# Fitting a helical minibinder to an archaeal DUF309 protein

How does a binder cover greasy side chains while satisfying the polar groups around them? That is the problem posed by this site on a DUF309 domain-containing protein from Archaea. Its helices present valine, leucine and methionine alongside acids and amides, and a nearby loop offers both side chains and backbone. Burying nonpolar surface is generally favorable, but a polar group that gives up water needs a new partner.

Target sequence: MTTPLPLNDVEMALLMVGISEFNNGRYWQAHEEWEDLWKRLKVDFPEPQYKALQGLIQCAALLYQYQKENPRGVSNMWSKLCEKMGRPGNLKFTYLWGIDVGHLLAKIESYFIAANNADWNLNCNLVQIHLSEELKVDGI

Starting binder, 80 residues: MKKGSGSSKREKRIERKIKELEEIAKVLREEEREVAEMMKEALKKGEPPEVLKKLAKIFFAVHKEKQKVDKKIEELYKKL

The two are predicted to dock like this:
């Protein structure tokens, strides 16, 4: 199975900054930080890996659209992120740089379903990105 | 029992615990973001990789504490 290439110190910092913005409900800012990371990864990372980062960006965009109560925006982002990261039962990466993709997508799917039912009462802050204990921060 | 329109005594206790943990999680998210801002500043200044590594270790430590709280909140929601 293919494991994502490790991130260097700059790339890891950009990932973490975006995670922090995401976890604080600043989804537009997370999107911007991770776009900066994505521009760097396009240079020398395999296409499936920098496309998976686009999927992560689209998770943030989905929650942004949910807060705007925009059902078409939510549905478009769900479709796009599934193209990039895969579907339940067929993920491109089980873990992406310490992020449990399956767990994240399961949480995001609840918001997609809620938006389809015009239910805008979910608390987006309950979606938190966690870095795995398997991440080797010491060896960065 | 949790029936009809009224919350049970058990459900109210769980809801109060969730609220308490959410306040702790908020403080930890703010601490996590403070370290992230230090990383952004270090990136702008072109600090050496050793500085970024040190900040990443601090970020990860706060992040792990927040993760423990977030998991407990998630488990409590399953009990409602």
């Amino acid at each position: 199975m293919t494991t994502p290439l490790p991130l260097n110190d700059v790339e890891m910092a950009l990932l973490m900054v975006g995670i922090s913005e995401f976890n604080n409900g600043r989804y537009w800012q997370a999107h911007e930080e991770w776009e900066d990371l994505w521009k760097r990864l396009k240079v020398d990372f395999p296409e499936p890996q920098y496309k998976a980062l686009q999927g992560l960006i689209q998770c943030a965009a989905l929650l942004y659209q949910y807060q705007k109560e925009n059902p078409r925006g939510v549905s478009n982002m769900w479709s796009k992120l599934c193209e990039k990261m895969g579907r339940p039962g067929n993920l491109k990466f089980t873990y992406l740089w310490g992020i449990d993709v399956g767990h994240l997508l399961a949480k995001i799917e609840s918001y997609f379903i809620a938006a389809n039912n015009a239910d805008w009462n979910l608390n987006c802050n309950l979606v938190q990105i966690h870095l795995s204990e398997e991440l080797k921060v010491d060896g960065i | 029992m949790k029936k009809g329109s009224g919350s049970s005594k058990r459900e109210k206790r769980i809801e109060r615990k969730i609220k308490e943990l959410e306040e702790i999680a908020k403080v930890l998210r703010e601490e996590e973001r403070e370290v992230a801002e230090m990383m952004k500043e270090a990136l702008k200044k072109g600090e050496p990789p050793e500085v970024l590594k040190k900040l990443a270790k601090i970020f990860f430590a706060v992040h792990k504490e927040k993760q423990k709280v977030d998991k407990k909140i998630e488990e409590l929601y399953k009990k409602l």

All structures and effects here are computed predictions, and none has been confirmed by experiment. Each design makes a few swaps in the parent sequence, meaning the best binder so far, and is compared with it. Swapped residues always belong to the binder.

## The nonpolar patch and its polar borders

What happens on swapping Leu43 to Phe, Lys53 to Glu and His63 to Arg?

Result: Predicted affinity falls sharply, and the starting sequence stays. In the parent, Leu43 rests on the target's Val10 and Leu14, Lys53 lies against its Asp9 and Ile140, and His63 hydrogen-bonds to its Leu131 backbone. The variant cannot be placed reliably, so its contacts are unknown. Repulsion between the new glutamate and target Asp9 is plausible, as is crowding by the larger side chains.

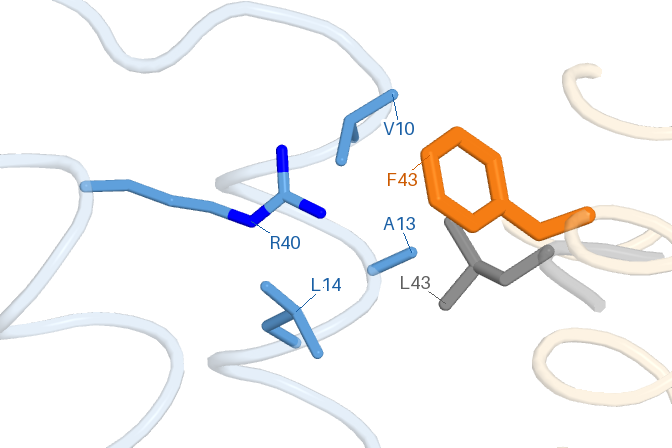
Leu43 to Phe, overlaid on the parent's pose near target Val10, Ala13 and Leu14, with the old side chain gray, the new one orange and target residues blue. Here and below, any dashes link polar atoms that lie close in one sampled model; the text goes by what most predictions agree on, which may be fewer bonds.

How does the binder respond to Phe59 to His, Gln67 to Asn and Asp70 to Asn?

Result: There is a large fall in predicted affinity, and the swaps are dropped. Phe59 normally covers target Met16 and Ser20, while Gln67 and Asp70 both meet target His130. No dependable binding arrangement emerges for the variant. A polar histidine may be a poor partner for methionine, though the other swaps could contribute.

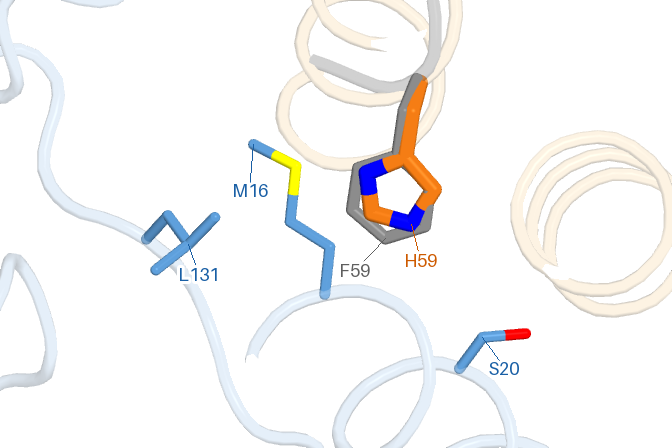
Phe59 to His, overlaid on the parent's pose beside target Met16, Ser20 and Leu131.

What follows from Glu32 to Val together with Lys53 to Met?

Result: Predicted affinity falls steeply, leaving the parent in place. Glu32 only grazes target Ser20 and Asn23, whereas Lys53 sits against target Asp9. The variant's position is uncertain, but methionine lacks the positive charge that suits an aspartate, and valine is less comfortable in a helix than glutamate. Either could matter.

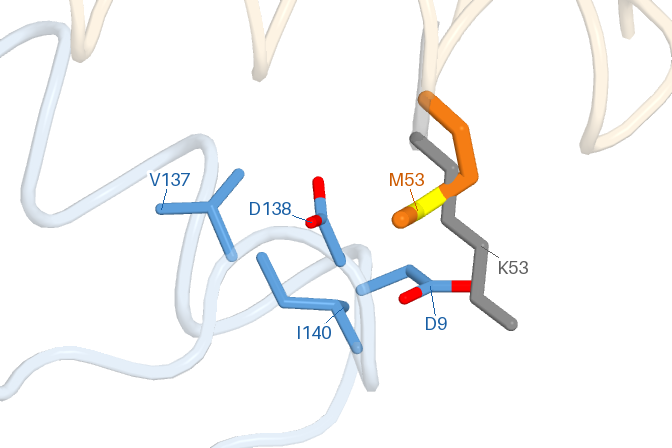
Lys53 to Met, overlaid on the parent's pose near target Asp9, Asp138 and Ile140.

What do Arg33 to Ser, Ala56 to Ile and Asp70 to Ser do together?

Result: Predicted affinity rises sharply, and this design becomes the parent sequence. Arg33 formed a salt bridge with target Glu21 but also lay near the positive target Arg26. Ser33 hydrogen-bonds to that arginine instead. Ile56 extends alanine's contact with target Met16 to the target's Asp9 and Met12. Ser70 gives up the hydrogen bond to target His130, and binder Lys53 gains a salt bridge to target Asp9. Relieved repulsion and fuller packing are likely explanations, although no swap is tested alone.

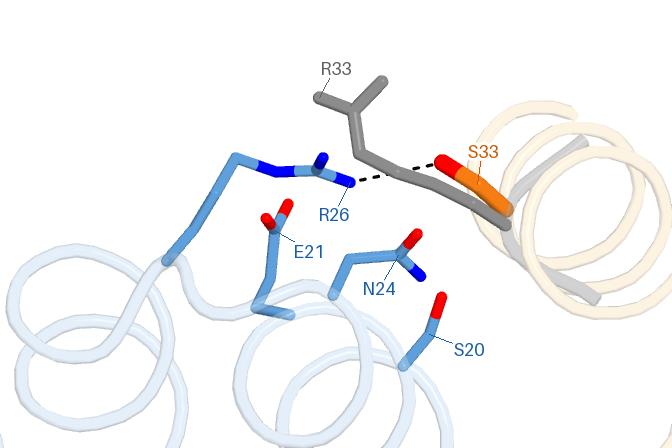
Arg33 to Ser among target Ser20, Glu21, Asn24 and Arg26.

## Along the target's helical face

Where do Ile56 to Leu and Glu74 to Met take the design?

Result: Predicted affinity falls, so neither swap is kept. The binder adopts a different pose, with Leu56 on target Ala13 and Val17 in place of Asp9, Met12 and Met16. Met74 finds no lasting partner, whereas glutamate paired with target Lys107. Leucine and isoleucine differ only in branching, so the cost may come from shape at 56, lost charge at 74, or both.

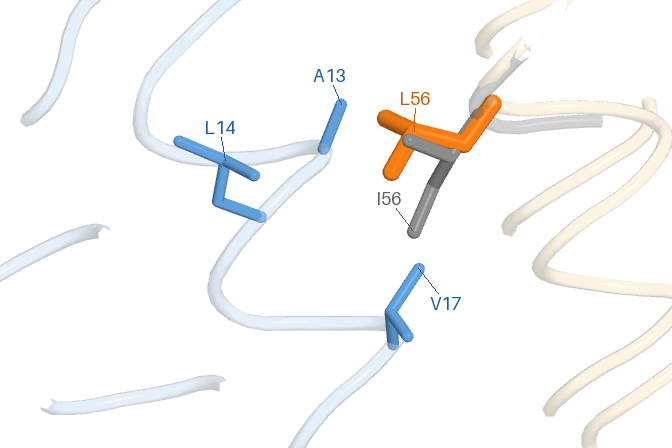
Ile56 to Leu near target Ala13, Leu14 and Val17, with the parent overlaid on the new pose.

What is the effect of Phe59 to Ile with Lys66 to Thr?

Result: The pair brings a fall in predicted affinity and is set aside. Ile59 still touches target Met16 but no longer reaches Ser20, and Thr66 loses lysine's hydrogen bond to target Gln128. Binder Met39 and Ile56 also slip off target Met16. Both replacements may be too short for the gaps they have to span.

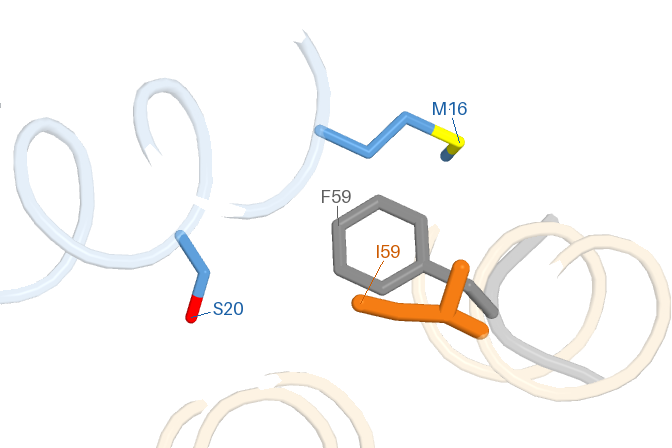
Phe59 to Ile beside target Met16 and Ser20.

How do Arg29 to Tyr, Met39 to Phe and Gln67 to Glu fare?

Result: Predicted affinity falls, and the parent stands. In a shifted pose, Tyr29 trades target Asn23 for a hydrogen bond to Glu21, Phe39 leaves target Met16 for Val10 and Leu14, and Glu67 hydrogen-bonds to target His130. Binder Ser33 loses its bond to target Arg26. The new contacts apparently do not repay the disturbance of the old ones.

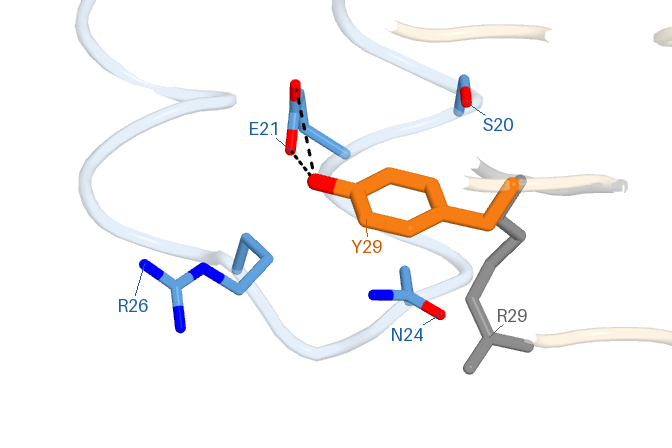
Arg29 to Tyr near target Glu21, Asn24 and Arg26, with the parent overlaid on the new pose.

What comes of Lys40 to Phe and Leu52 to Val?

Result: Predicted affinity falls, and both swaps are discarded. Lys40 does double duty, lying against target Val17 while its charge pairs with target Glu33. Phenylalanine hardly engages either. Leu52 covers target Asp9, Val10 and Ala13, but the shorter valine only brushes Asp9. Lost packing and charge pairing probably outweigh a new hydrogen bond from binder Glu74 to target His103.

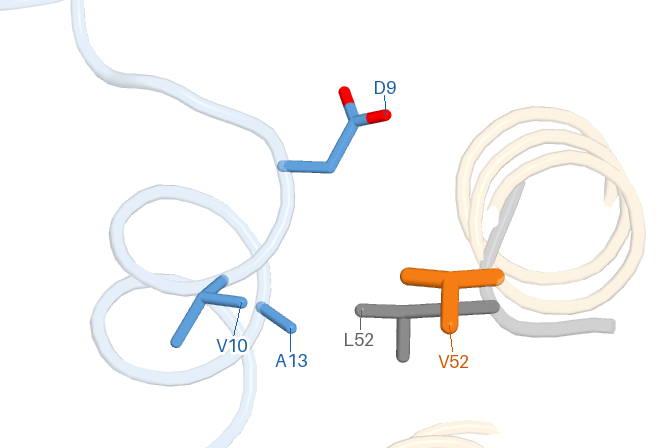
Leu52 to Val facing target Asp9, Val10 and Ala13.

And what of Leu52 to Trp combined with Lys53 to Ile?

Result: Predicted affinity falls a long way, and the parent is retained. Tryptophan meets the same target residues as leucine. Ile53, however, loses the salt bridge to target Asp9 and scarcely reaches it, and binder Phe60 leaves target Met16. The missing charge is a natural suspect given the earlier swaps at 53, though tryptophan's bulk cannot be excluded.

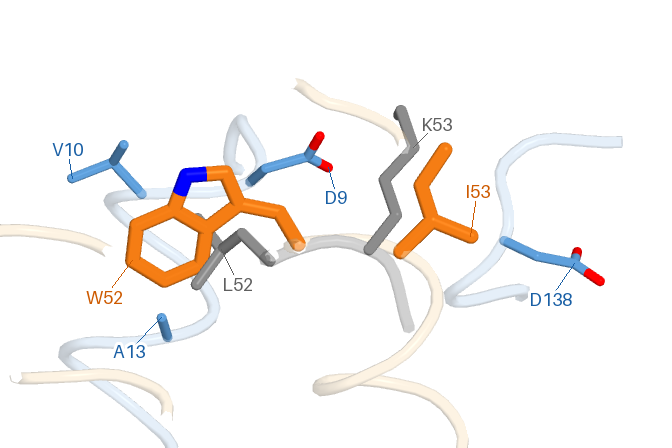
Leu52 to Trp and Lys53 to Ile near target Asp9, Val10, Ala13 and Asp138.

## The asparagine pair and the neighboring loop

What changes with Arg29 to Tyr, Phe59 to Leu and Glu74 to Asp?

Result: A fall in predicted affinity leaves the parent unchanged. Tyr29 abandons target Asn23 and Asn24 to hydrogen-bond with the target's Asn125 and Gln128. Leu59 keeps only target Met16, and binder Ser33 loses target Arg26. Asp74 retains the negative charge but not the salt bridge to target Lys107, suggesting that this pairing needs glutamate's reach.

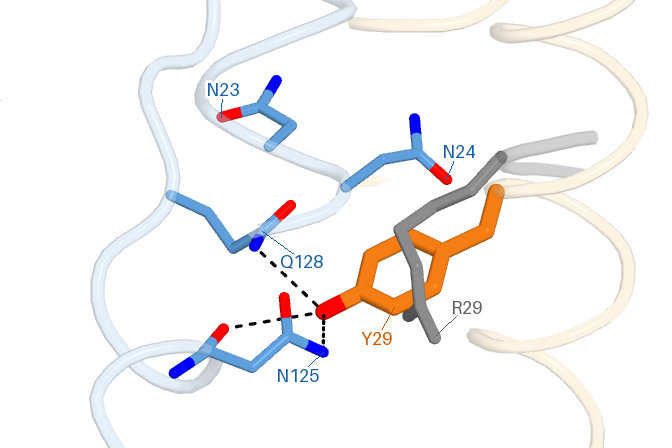
Arg29 to Tyr among target Asn23, Asn24, Asn125 and Gln128.

How does a design with Arg29 to Trp and Ile56 to Val compare?

Result: Its predicted affinity falls, and it is not carried forward. Trp29 lies on target Asn23, Asn24 and Gln128 but lacks the backbone hydrogen bond that Arg29 made to Asn24. Val56 exchanges target Asp9 for Ala13, and binder Ser33 switches from target Arg26 to Asn24. With so many contacts traded, no single cause stands out.

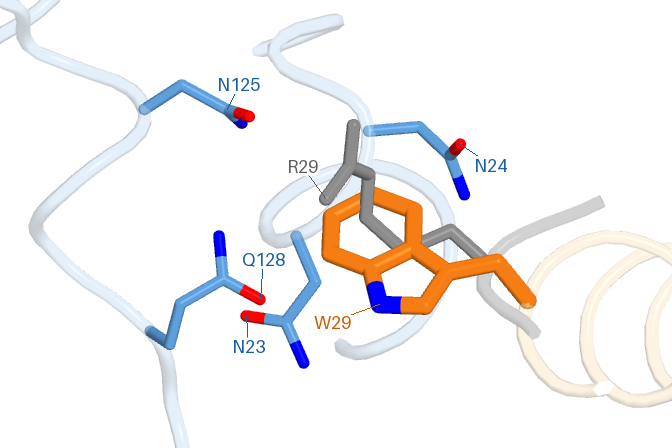
Arg29 to Trp beside target Asn23, Asn24, Asn125 and Gln128.

What happens with Leu43 to Ile and His63 to Asn?

Result: Predicted affinity rises, and both swaps enter the parent sequence. Ile43 keeps target Leu14 and releases Val10. Asn63 preserves histidine's hydrogen bonds to the backbone of target Ile129 and Leu131. The gains appear elsewhere: binder Phe59 now also reaches target Ile19 and Leu131, and binder Glu32 hydrogen-bonds to target Asn23. The compact amide may let its neighbors settle closer, but either swap could be responsible.

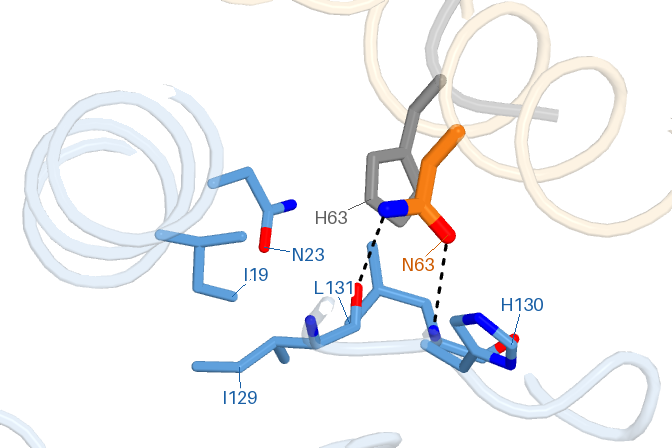
His63 to Asn with target Ile19, Asn23, Ile129, His130 and Leu131.

What do Ser33 to Gly and Gln67 to Met bring?

Result: Predicted affinity holds about steady, so the parent stays. Gly33 replaces serine's bond to target Arg26 with a backbone hydrogen bond to target Ser20. Met67 still leans on target His130 but loses glutamine's bond to the target's Leu131 backbone, while binder Glu32 gains contact with target Ser20. The lost bonds seem either dispensable or compensated.

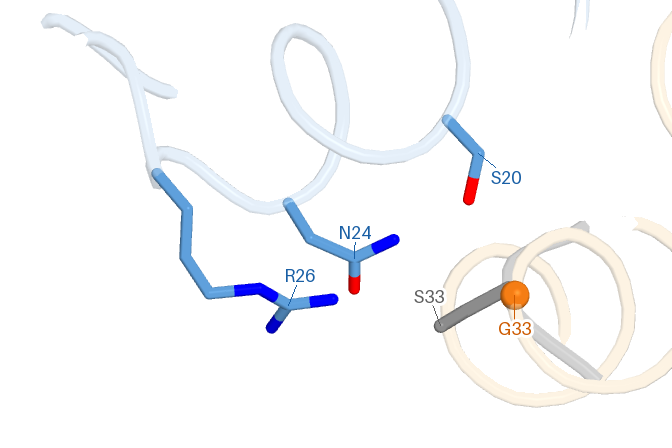
Ser33 to Gly near target Ser20, Asn24 and Arg26.

How does the interface take Glu32 to His and Ala36 to Leu?

Result: Predicted affinity falls heavily, and the swaps are rejected. In the parent, Glu32 hydrogen-bonds to target Asn23 and Ala36 sits against target Val17. The variant has no trustworthy placement to inspect. Where alanine already touches the target, leucine may wedge the helices apart, and replacing the glutamate may add to the cost.

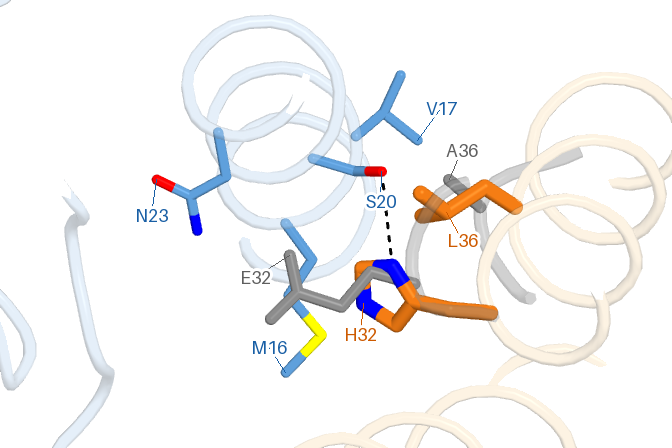
Ala36 to Leu and Glu32 to His with target Met16, Val17, Ser20 and Asn23.

What is the outcome of Arg29 to Tyr, Lys53 to Gln and Ser70 to Phe?

Result: Predicted affinity falls, and the parent remains. Tyr29 stays on target Asn23 and Asn24, exchanging the backbone bond to Asn24 for a hydrogen bond to target Gln128. Gln53 turns the salt bridge with target Asp9 into a hydrogen bond. Phe70 rests on target Leu126 and Gln128, where serine made little contact, yet this added packing does not appear to offset the other changes.

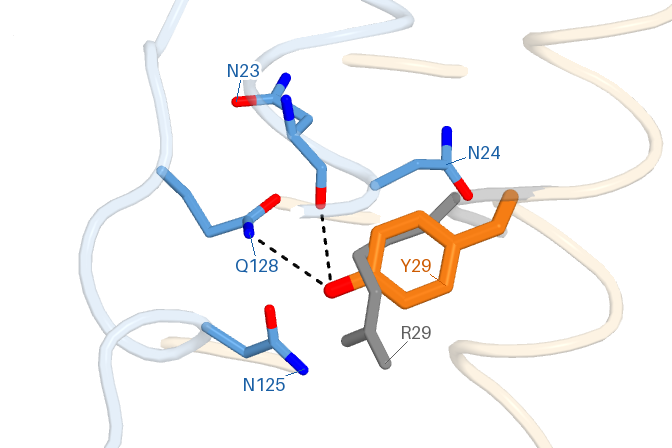
Arg29 to Tyr facing target Asn23, Asn24, Asn125 and Gln128.

What if Arg29 to Tyr and Ser70 to Phe are made with Lys53 left alone?

Result: Predicted affinity still falls, and the parent is kept. Both rings make much the same contacts as in the preceding design, so this pair is unfavorable even with the lysine present. The lost backbone bond at 29 or the bulk at 70 might explain it, but the contacts do not settle which.

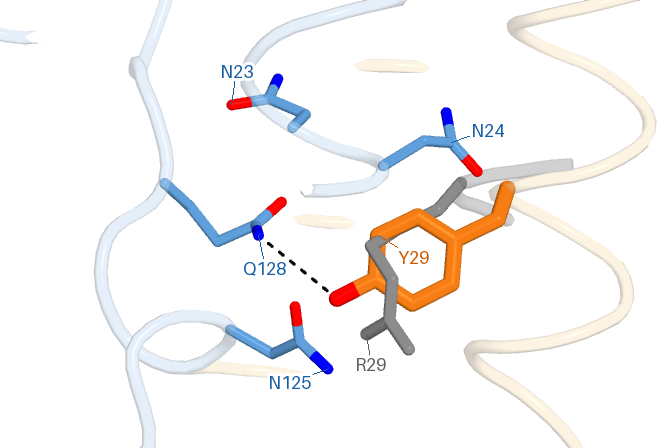
Arg29 to Tyr alongside target Asn23, Asn24, Asn125 and Gln128.

## The whole interface

The best design overall combines Arg33 to Ser, Ala56 to Ile and Asp70 to Ser with Leu43 to Ile and His63 to Asn. Its predicted affinity is far above that of the start, and its interface is modelled with confidence.

Final sequence: MKKGSGSSKREKRIERKIKELEEIAKVLREEESEVAEMMKEAIKKGEPPEVLKKLIKIFFAVNKEKQKVSKKIEELYKKL

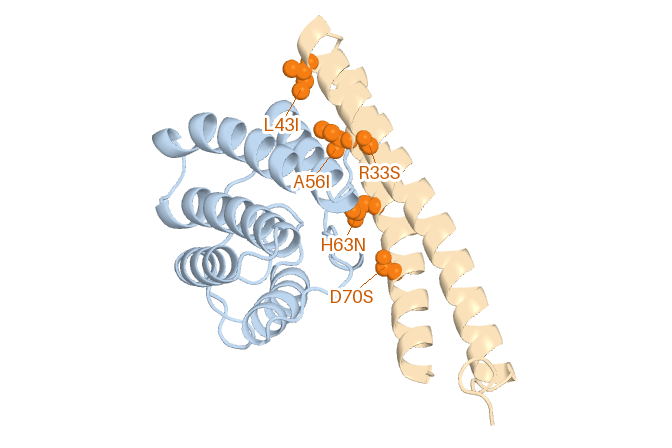
The final complex, with the target pale blue, the binder pale orange and side chains that differ from the start as orange spheres.

The predictions favor a closely fitted nonpolar center. Binder Ala36, Met39, Ile43, Leu52 and Ile56 cover the target helix from Asp9 to Val17, and binder Phe59 spans target Met16, Ile19 and Leu131. Around them, the favored designs pair opposite charges: binder Lys53 with target Asp9, binder Lys40 with target Glu33, and binder Glu74 with target Lys107. They also place a small, uncharged residue at binder position 33 near target Arg26, keep binder Arg29 and Glu32 at the target's asparagine pair, and use binder Asn63 to hydrogen-bond to the loop backbone.

Because swaps always come in groups, the cautions are inferences. On the binder, the predictions argue most consistently against removing the positive charge at 53 or putting an aromatic ring at 29. They also discourage replacing the phenylalanine at 59, resizing the leucine at 52, exchanging the isoleucine at 56 and, on thinner evidence, enlarging the alanine at 36.